The target is the Rap1a immunity protein domain-containing protein from Hyphomicrobiales.

Target sequence: MPHLPRLSSGRSQALGLALSLLAGTQANAQSAGDVLDKMTPEQSTSYINGVVEGLAYARWLQDKPDRTGMACIYDWNYGDDAKANSRRLIAWLERHPDKPVGALVHTLIKKDCGA

Starting minibinder sequence: SKKEEIKVYEEAIKKLKELIELYESKDNSPETKKAMKEMVKKLIAFLKKNFGDKLGFLIDALAKAVDTDPQLPEFYMQMLLDRLENEVKKLKKQ

Folding the sequences together gives this model.
Amino acid sequence: MPHLPRLSSGRSQALGLALSLLAGTQANAQSAGDVLDKMTPEQSTSYINGVVEGLAYARWLQDKPDRTGMACIYDWNYGDDAKANSRRLIAWLERHPDKPVGALVHTLIKKDCGA
Amino acid sequence: SKKEEIKVYEEAIKKLKELIELYESKDNSPETKKAMKEMVKKLIAFLKKNFGDKLGFLIDALAKAVDTDPQLPEFYMQMLLDRLENEVKKLKKQ
């Protein structure tokens, strides 16, 4: 089983669609279809929470000392609109079962919290 | 009471802001970093006592981050601050 550490795309650690076709890499385990169909609700929630918290951290590193973007991303997942956002995300994942969840989550967060 | 609860939130917010300012200062000496780590550990004890059931996940994340790169503990302190400020605003509107 190949380990991820040799990938040249590691500089930004942005998990794109790169290398999804090589050697049965991570693409299927991280796709929207995998999250919706192959994970328990607990597993999928933990995975999505990790993606969102990583995006919030990356945004804070980009914007510090301005916390506005980080707070928007964190509250997107845990704030008053979290249930509505979760439903939007699930619908979005259902429409794009072949796409990486990280990219799909990032798209919705970009729309709601900017870049 | 509600007033007493708000005061605990405000104390936590004050402690977080003061410590965040130290983490953002330009003093990166090993002695200052060690003192900041000890101050974070005291803050963690205060937060666990008063907010352990509400914010336990974030408090534990901060505790695990204390001995790492200073940006990571500051990130968790910023997240805690955001949550506490939002909750105290809600309490004041009640």

All structures and binding outcomes here come from computation, and none has been measured.

Trial 1 makes the swap F75->R, and the design is predicted to bind worse than the start. F75, on the binder's third helix, rests against the target's A56, Y57, W60 and M70. With arginine there, the complex cannot be modelled reliably. A charged side chain is probably a poor substitute for an aromatic ring in this largely nonpolar patch.

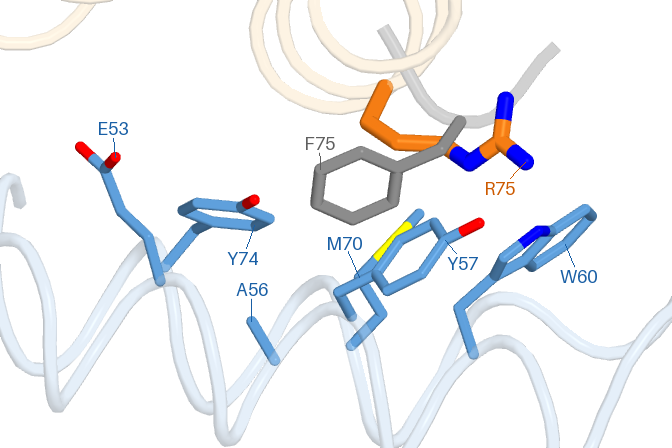
F75->R beside the target's A56, Y57, W60 and M70, with the old side chain in gray, the new one in orange and target residues in blue. These views use one predicted model apiece and draw its polar contacts as dashes; the text follows the consensus of the predictions, so the two can differ.

Trial 2 tries Q71->F + D82->Y, which is also predicted to bind worse. Binder Q71 only grazes the target's Y57, W60, L61 and K64, while binder D82 sits near a like charge, the target's D75. Tyrosine removes that charge, but the variant has no dependable placement, so it is unclear which new ring causes trouble.

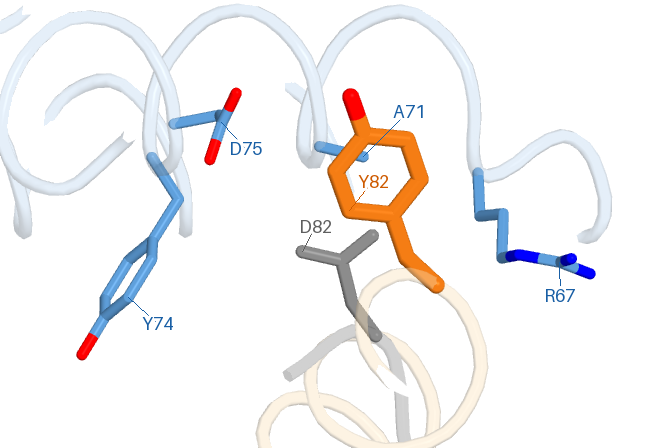
D82->Y with the target's R67, A71, Y74 and D75.

In trial 3, L81->P gives a design predicted to bind worse. The binder's leucine lies against the target's R67, and with proline the binding geometry becomes uncertain. Proline lacks the backbone hydrogen that a helix needs, so it may distort the third helix.

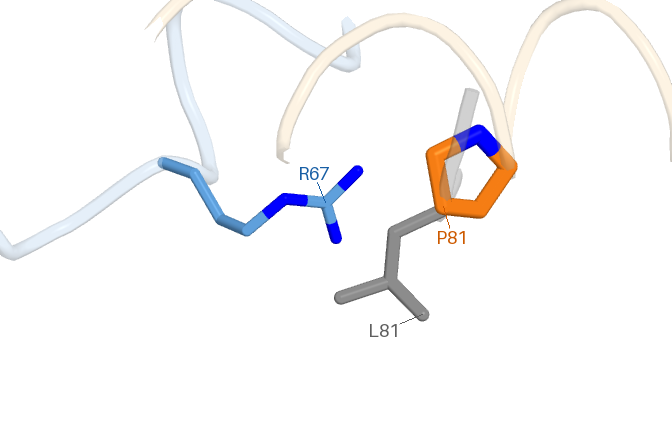
L81->P next to the target's R67.

Trial 4 combines E24->D + F75->V and is expected to bind worse. E24, on the binder's first helix, merely brushes the target's P65, making the loss of F75 the likelier cause. Valine is nonpolar but has far less reach than the ring. No trustworthy complex emerges to support that reading.

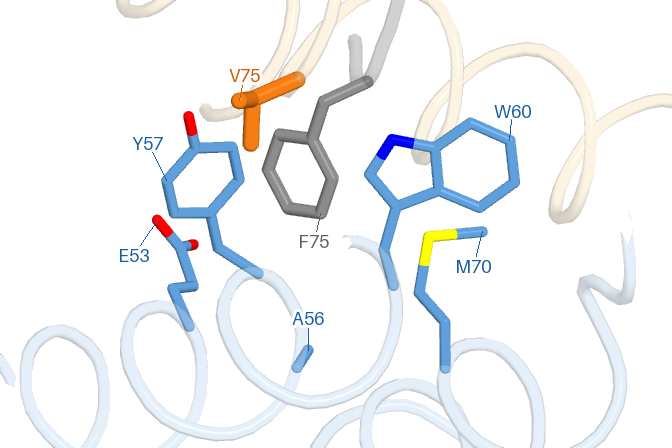
F75->V among the target's A56, Y57, W60 and M70.

With F75->L + L81->I, trial 5 is predicted to bind worse. Both swaps preserve hydrophobic character, yet the model cannot settle how the binder sits. Leucine may cover the patch around the target's W60 less well than a flat ring, or isoleucine may fit poorly beside the target's R67. The starting design remains the running best.

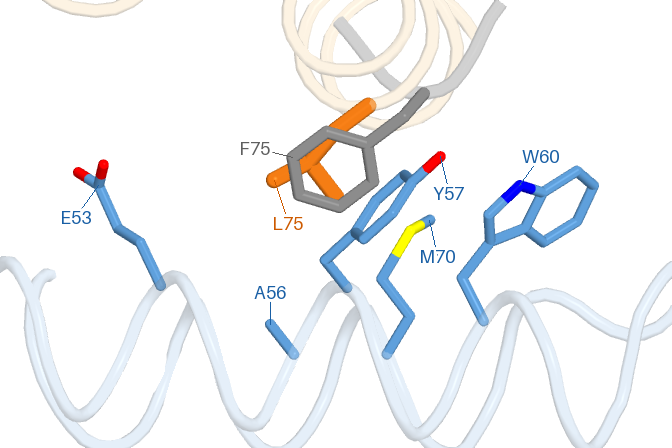
F75->L with the target's A56, Y57, W60 and M70.

Trial 6 introduces M39->E + M79->L, and the pair is predicted to bind better. Position 39, on the binder's second helix, makes no lasting contact with the target before or after. At binder position 79, methionine touches the target's Y74, whereas leucine reaches both Y74 and M70. A snugger nonpolar fit is a plausible explanation, although the swaps are not tested separately. Both carry forward into the new running best.

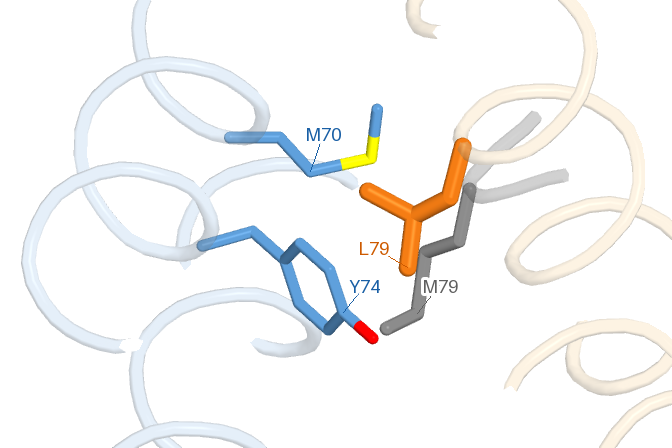
M79->L beside the target's M70 and Y74.

Trial 7, Q78->E + R83->P, is predicted to bind worse than the running best. In that design, binder Q78 leans on the target's W60 and M70, and binder R83 forms a salt bridge with the target's D75. The variant puts a charge beside those nonpolar side chains and replaces the bridging arginine with a helix breaker. Either could explain why it finds no convincing position on the target.

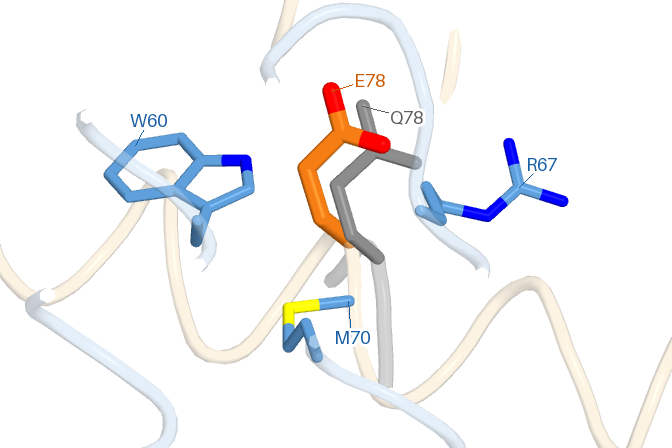
Q78->E with the target's W60, R67 and M70.

Trial 8 makes E87->D, and predicted binding is essentially unchanged. Neither acid at this position on the binder's third helix engages the target consistently. Elsewhere, binder Q71 meets the target's W60 and binder Q78 hydrogen bonds to the target's R67, without evident benefit. The swap is not kept.

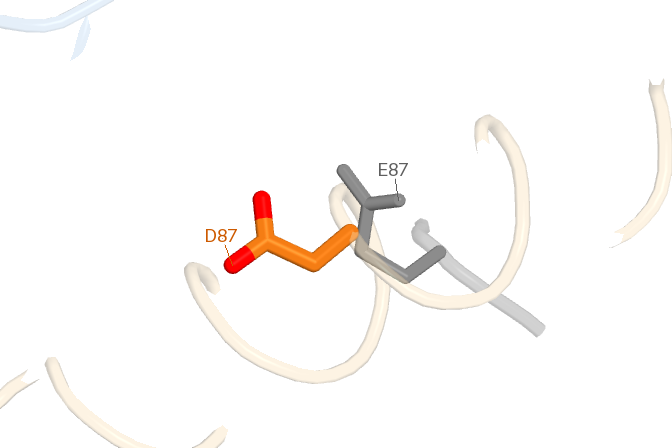
E87->D, with no target residue near enough to be drawn.

Trial 9 pairs Q71->D + Q78->S, giving a design predicted to bind far better. Binder Q71 touches the target's L61; aspartate keeps that contact, adds W60 and forms a salt bridge with K64. At binder position 78, the smaller serine gives up the target's W60 but stays against M70. Binder D82 also gains contact with the target's A71, while binder L81 and E85 both let go of the target's R67.

The new charge pair and the reduced bulk may together let the helix seat more favorably, but their shares cannot be separated. Both swaps join the running best.

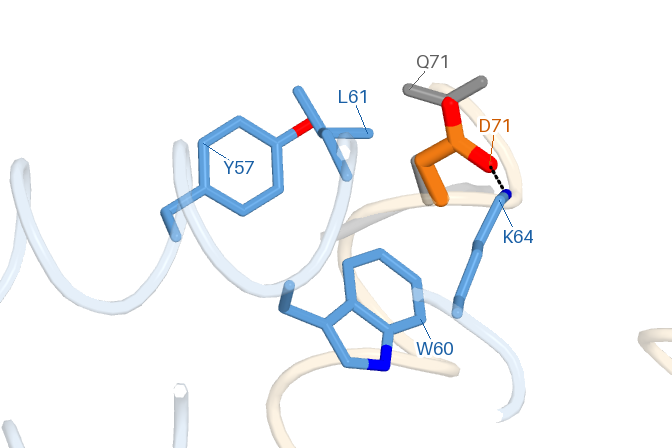
Q71->D with the target's Y57, W60, L61 and K64.

In trial 10, S25->T + E74->Q is predicted to bind worse. Position 25 lies in a binder loop and stays clear of stable target contacts. Binder position 74 rests on the target's W60 as either glutamate or glutamine, so the contacts do not explain the decline. Losing a negative charge near the target's K64 is one possibility.

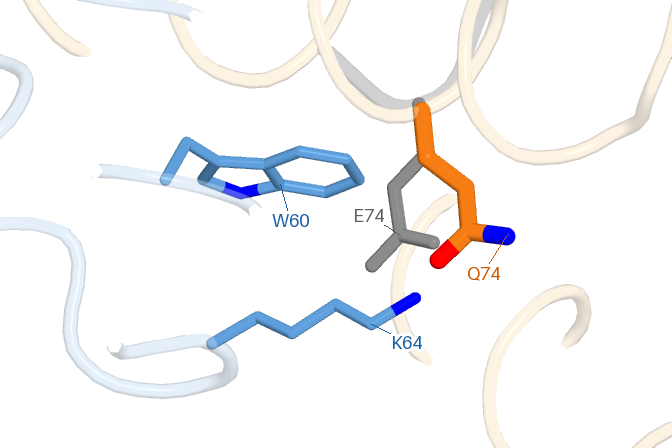
E74->Q near the target's W60 and K64.

Trial 11 makes the single swap S78->D and is predicted to bind far worse. The binder's serine touches the target's M70, whereas aspartate hydrogen bonds to W60 and lies against R67. Binder L81 returns to R67 too, but binder D71 loses its hold on the target's W60, L61 and K64. The larger, charged side chain appears to shift the helix, gaining local contacts at the cost of more valuable ones two turns away.

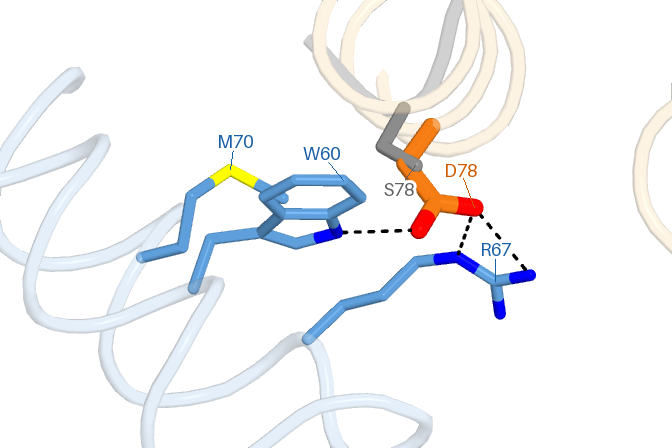
S78->D with the target's W60, R67 and M70.

For trial 12, the swaps are E74->Q + N86->R, and the design is expected to bind far worse. Binder position 74 again stays on the target's W60. Binder N86 hydrogen bonds to the target's D75, and arginine turns this into a salt bridge. However, binder R83 loses its own bridge to D75 and its contact with the target's Y74, while binder L81 and E85 return to the target's R67.

The two arginines may compete for one acid. The drop exceeds that of trial 10, which shares E74->Q, suggesting that N86->R adds to the harm.

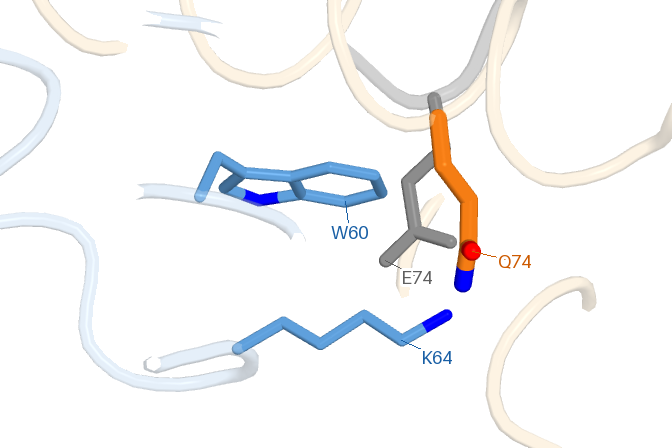
E74->Q beside the target's W60 and K64.

Trial 13 tests D82->H alone, and it is predicted to bind better. The binder's aspartate touches the target's A71 but faces the like charge of D75. Histidine keeps the A71 contact, settles against D75 and hydrogen bonds to it. Replacing repulsion with a hydrogen bond probably accounts for the gain, which comes even though binder R83 loses its interactions with the target's Y74 and D75. H82 becomes part of the running best.

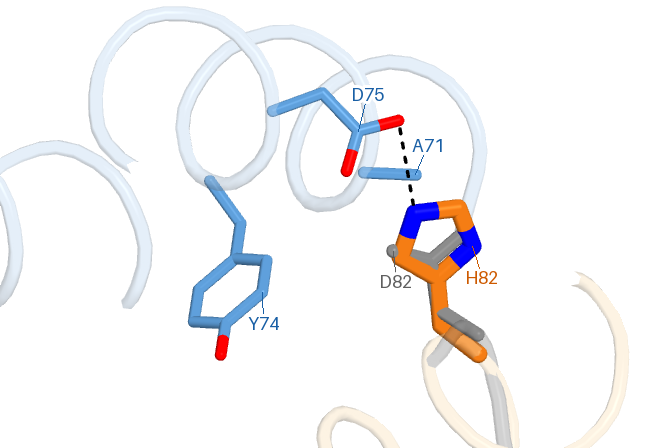
D82->H with the target's A71, Y74 and D75.

With E74->V, trial 14 is predicted to bind worse. In the running best, binder E74 now forms a salt bridge with the target's K64 as well as lying against W60. Valine retains only the W60 contact, and a new touch between binder S78 and the target's R67 does not compensate. Together with both glutamine variants, this suggests that the negative charge matters here.

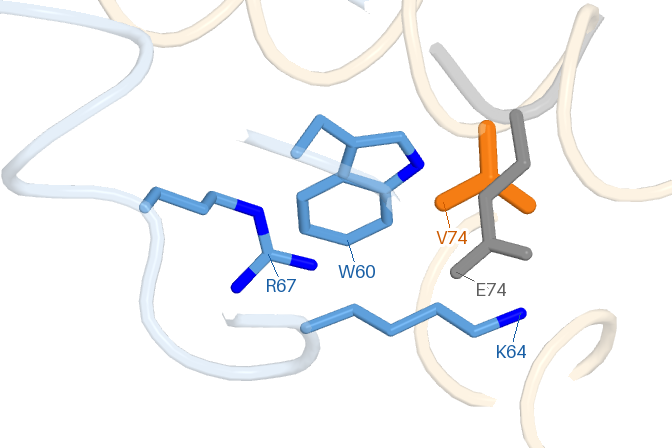
E74->V with the target's W60, K64 and R67.

Trial 15 applies E24->M + L79->P, which is predicted to bind far worse. Binder E24 only skims the target's P65, but binder L79 nestles against the target's M70 and Y74. No reliable complex is obtained. Proline is the stronger suspect, since it removes the leucine and may bend the helix in the middle of the interface.

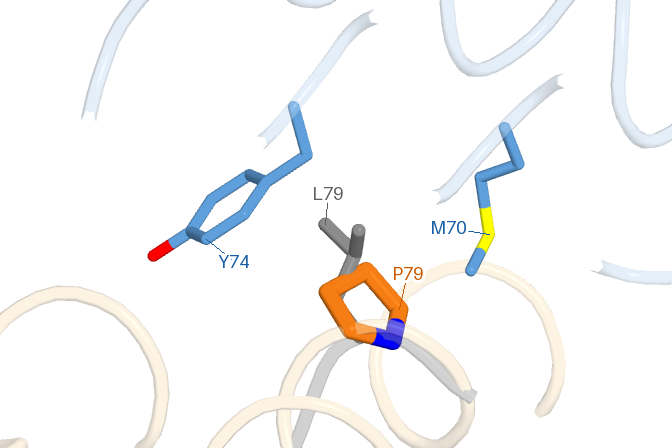
L79->P, with the variant laid onto the earlier design's pose beside the target's M70 and Y74.

In trial 16, D69->Y + R83->K yields a design predicted to bind worse. D69, in a binder loop, lightly touches the target's Y57, and binder R83 has only a faint contact with the target's Y74. Neither replacement holds a contact, and binder D71 loses the target's L61 and its salt bridge to K64. That indirect loss may explain the result, though it cannot be assigned to either swap.

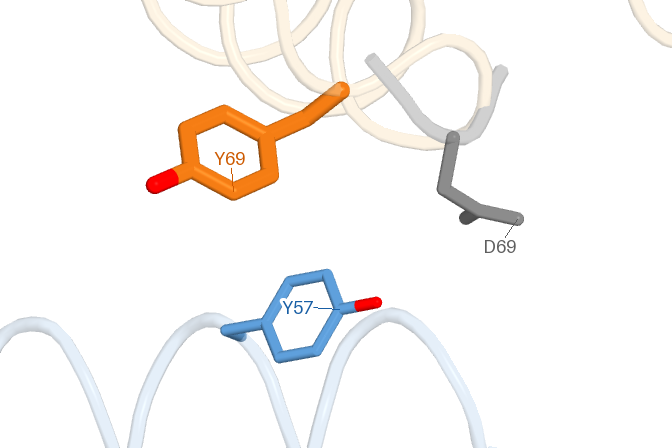
D69->Y near the target's Y57.

The overall best is the design from trial 13, carrying M39->E + Q71->D + Q78->S + M79->L + D82->H. It is predicted to bind far better than the start, with a confidently modelled interface.

Final sequence: SKKEEIKVYEEAIKKLKELIELYESKDNSPETKKAMKEEVKKLIAFLKKNFGDKLGFLIDALAKAVDTDPDLPEFYMSLLLHRLENEVKKLKKQ

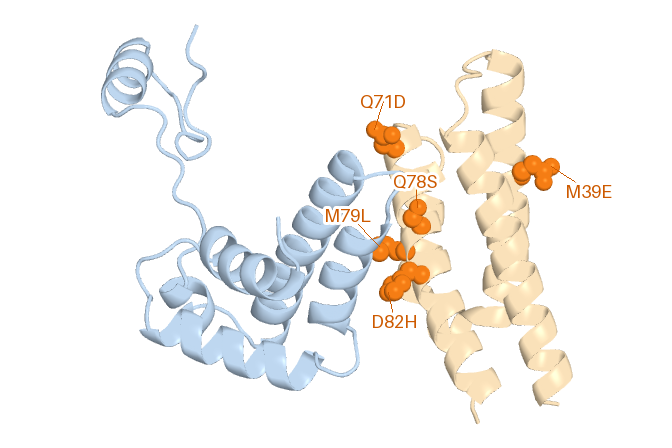
The final complex, with the target in pale blue, the binder in pale orange and side chains that differ from the start as orange spheres.

Against this target, the predictions favor an intact third helix with a nonpolar center. An aromatic ring at binder position 75 covers the target's A56, Y57, W60 and M70, and every design that replaces it fares worse. Leucine at binder position 79 suits the target's M70 and Y74, with a small, neutral serine beside it at 78. Binder L72 meets the target's Y57, and binder Y76 hydrogen bonds to the target's E53, though neither is varied.

Around that center, the predictions favor complementary polar groups: acids at binder positions 71 and 74 for the target's K64, and histidine at 82 for the target's D75. The unvaried binder K90 pairs with the target's D80. They argue against proline in this helix, an acid at binder position 78 or 82, and probably arginine at 86. Contacts with the target's R67 appear dispensable, and new contacts are a poor trade when they pull binder D71 away from the target's K64.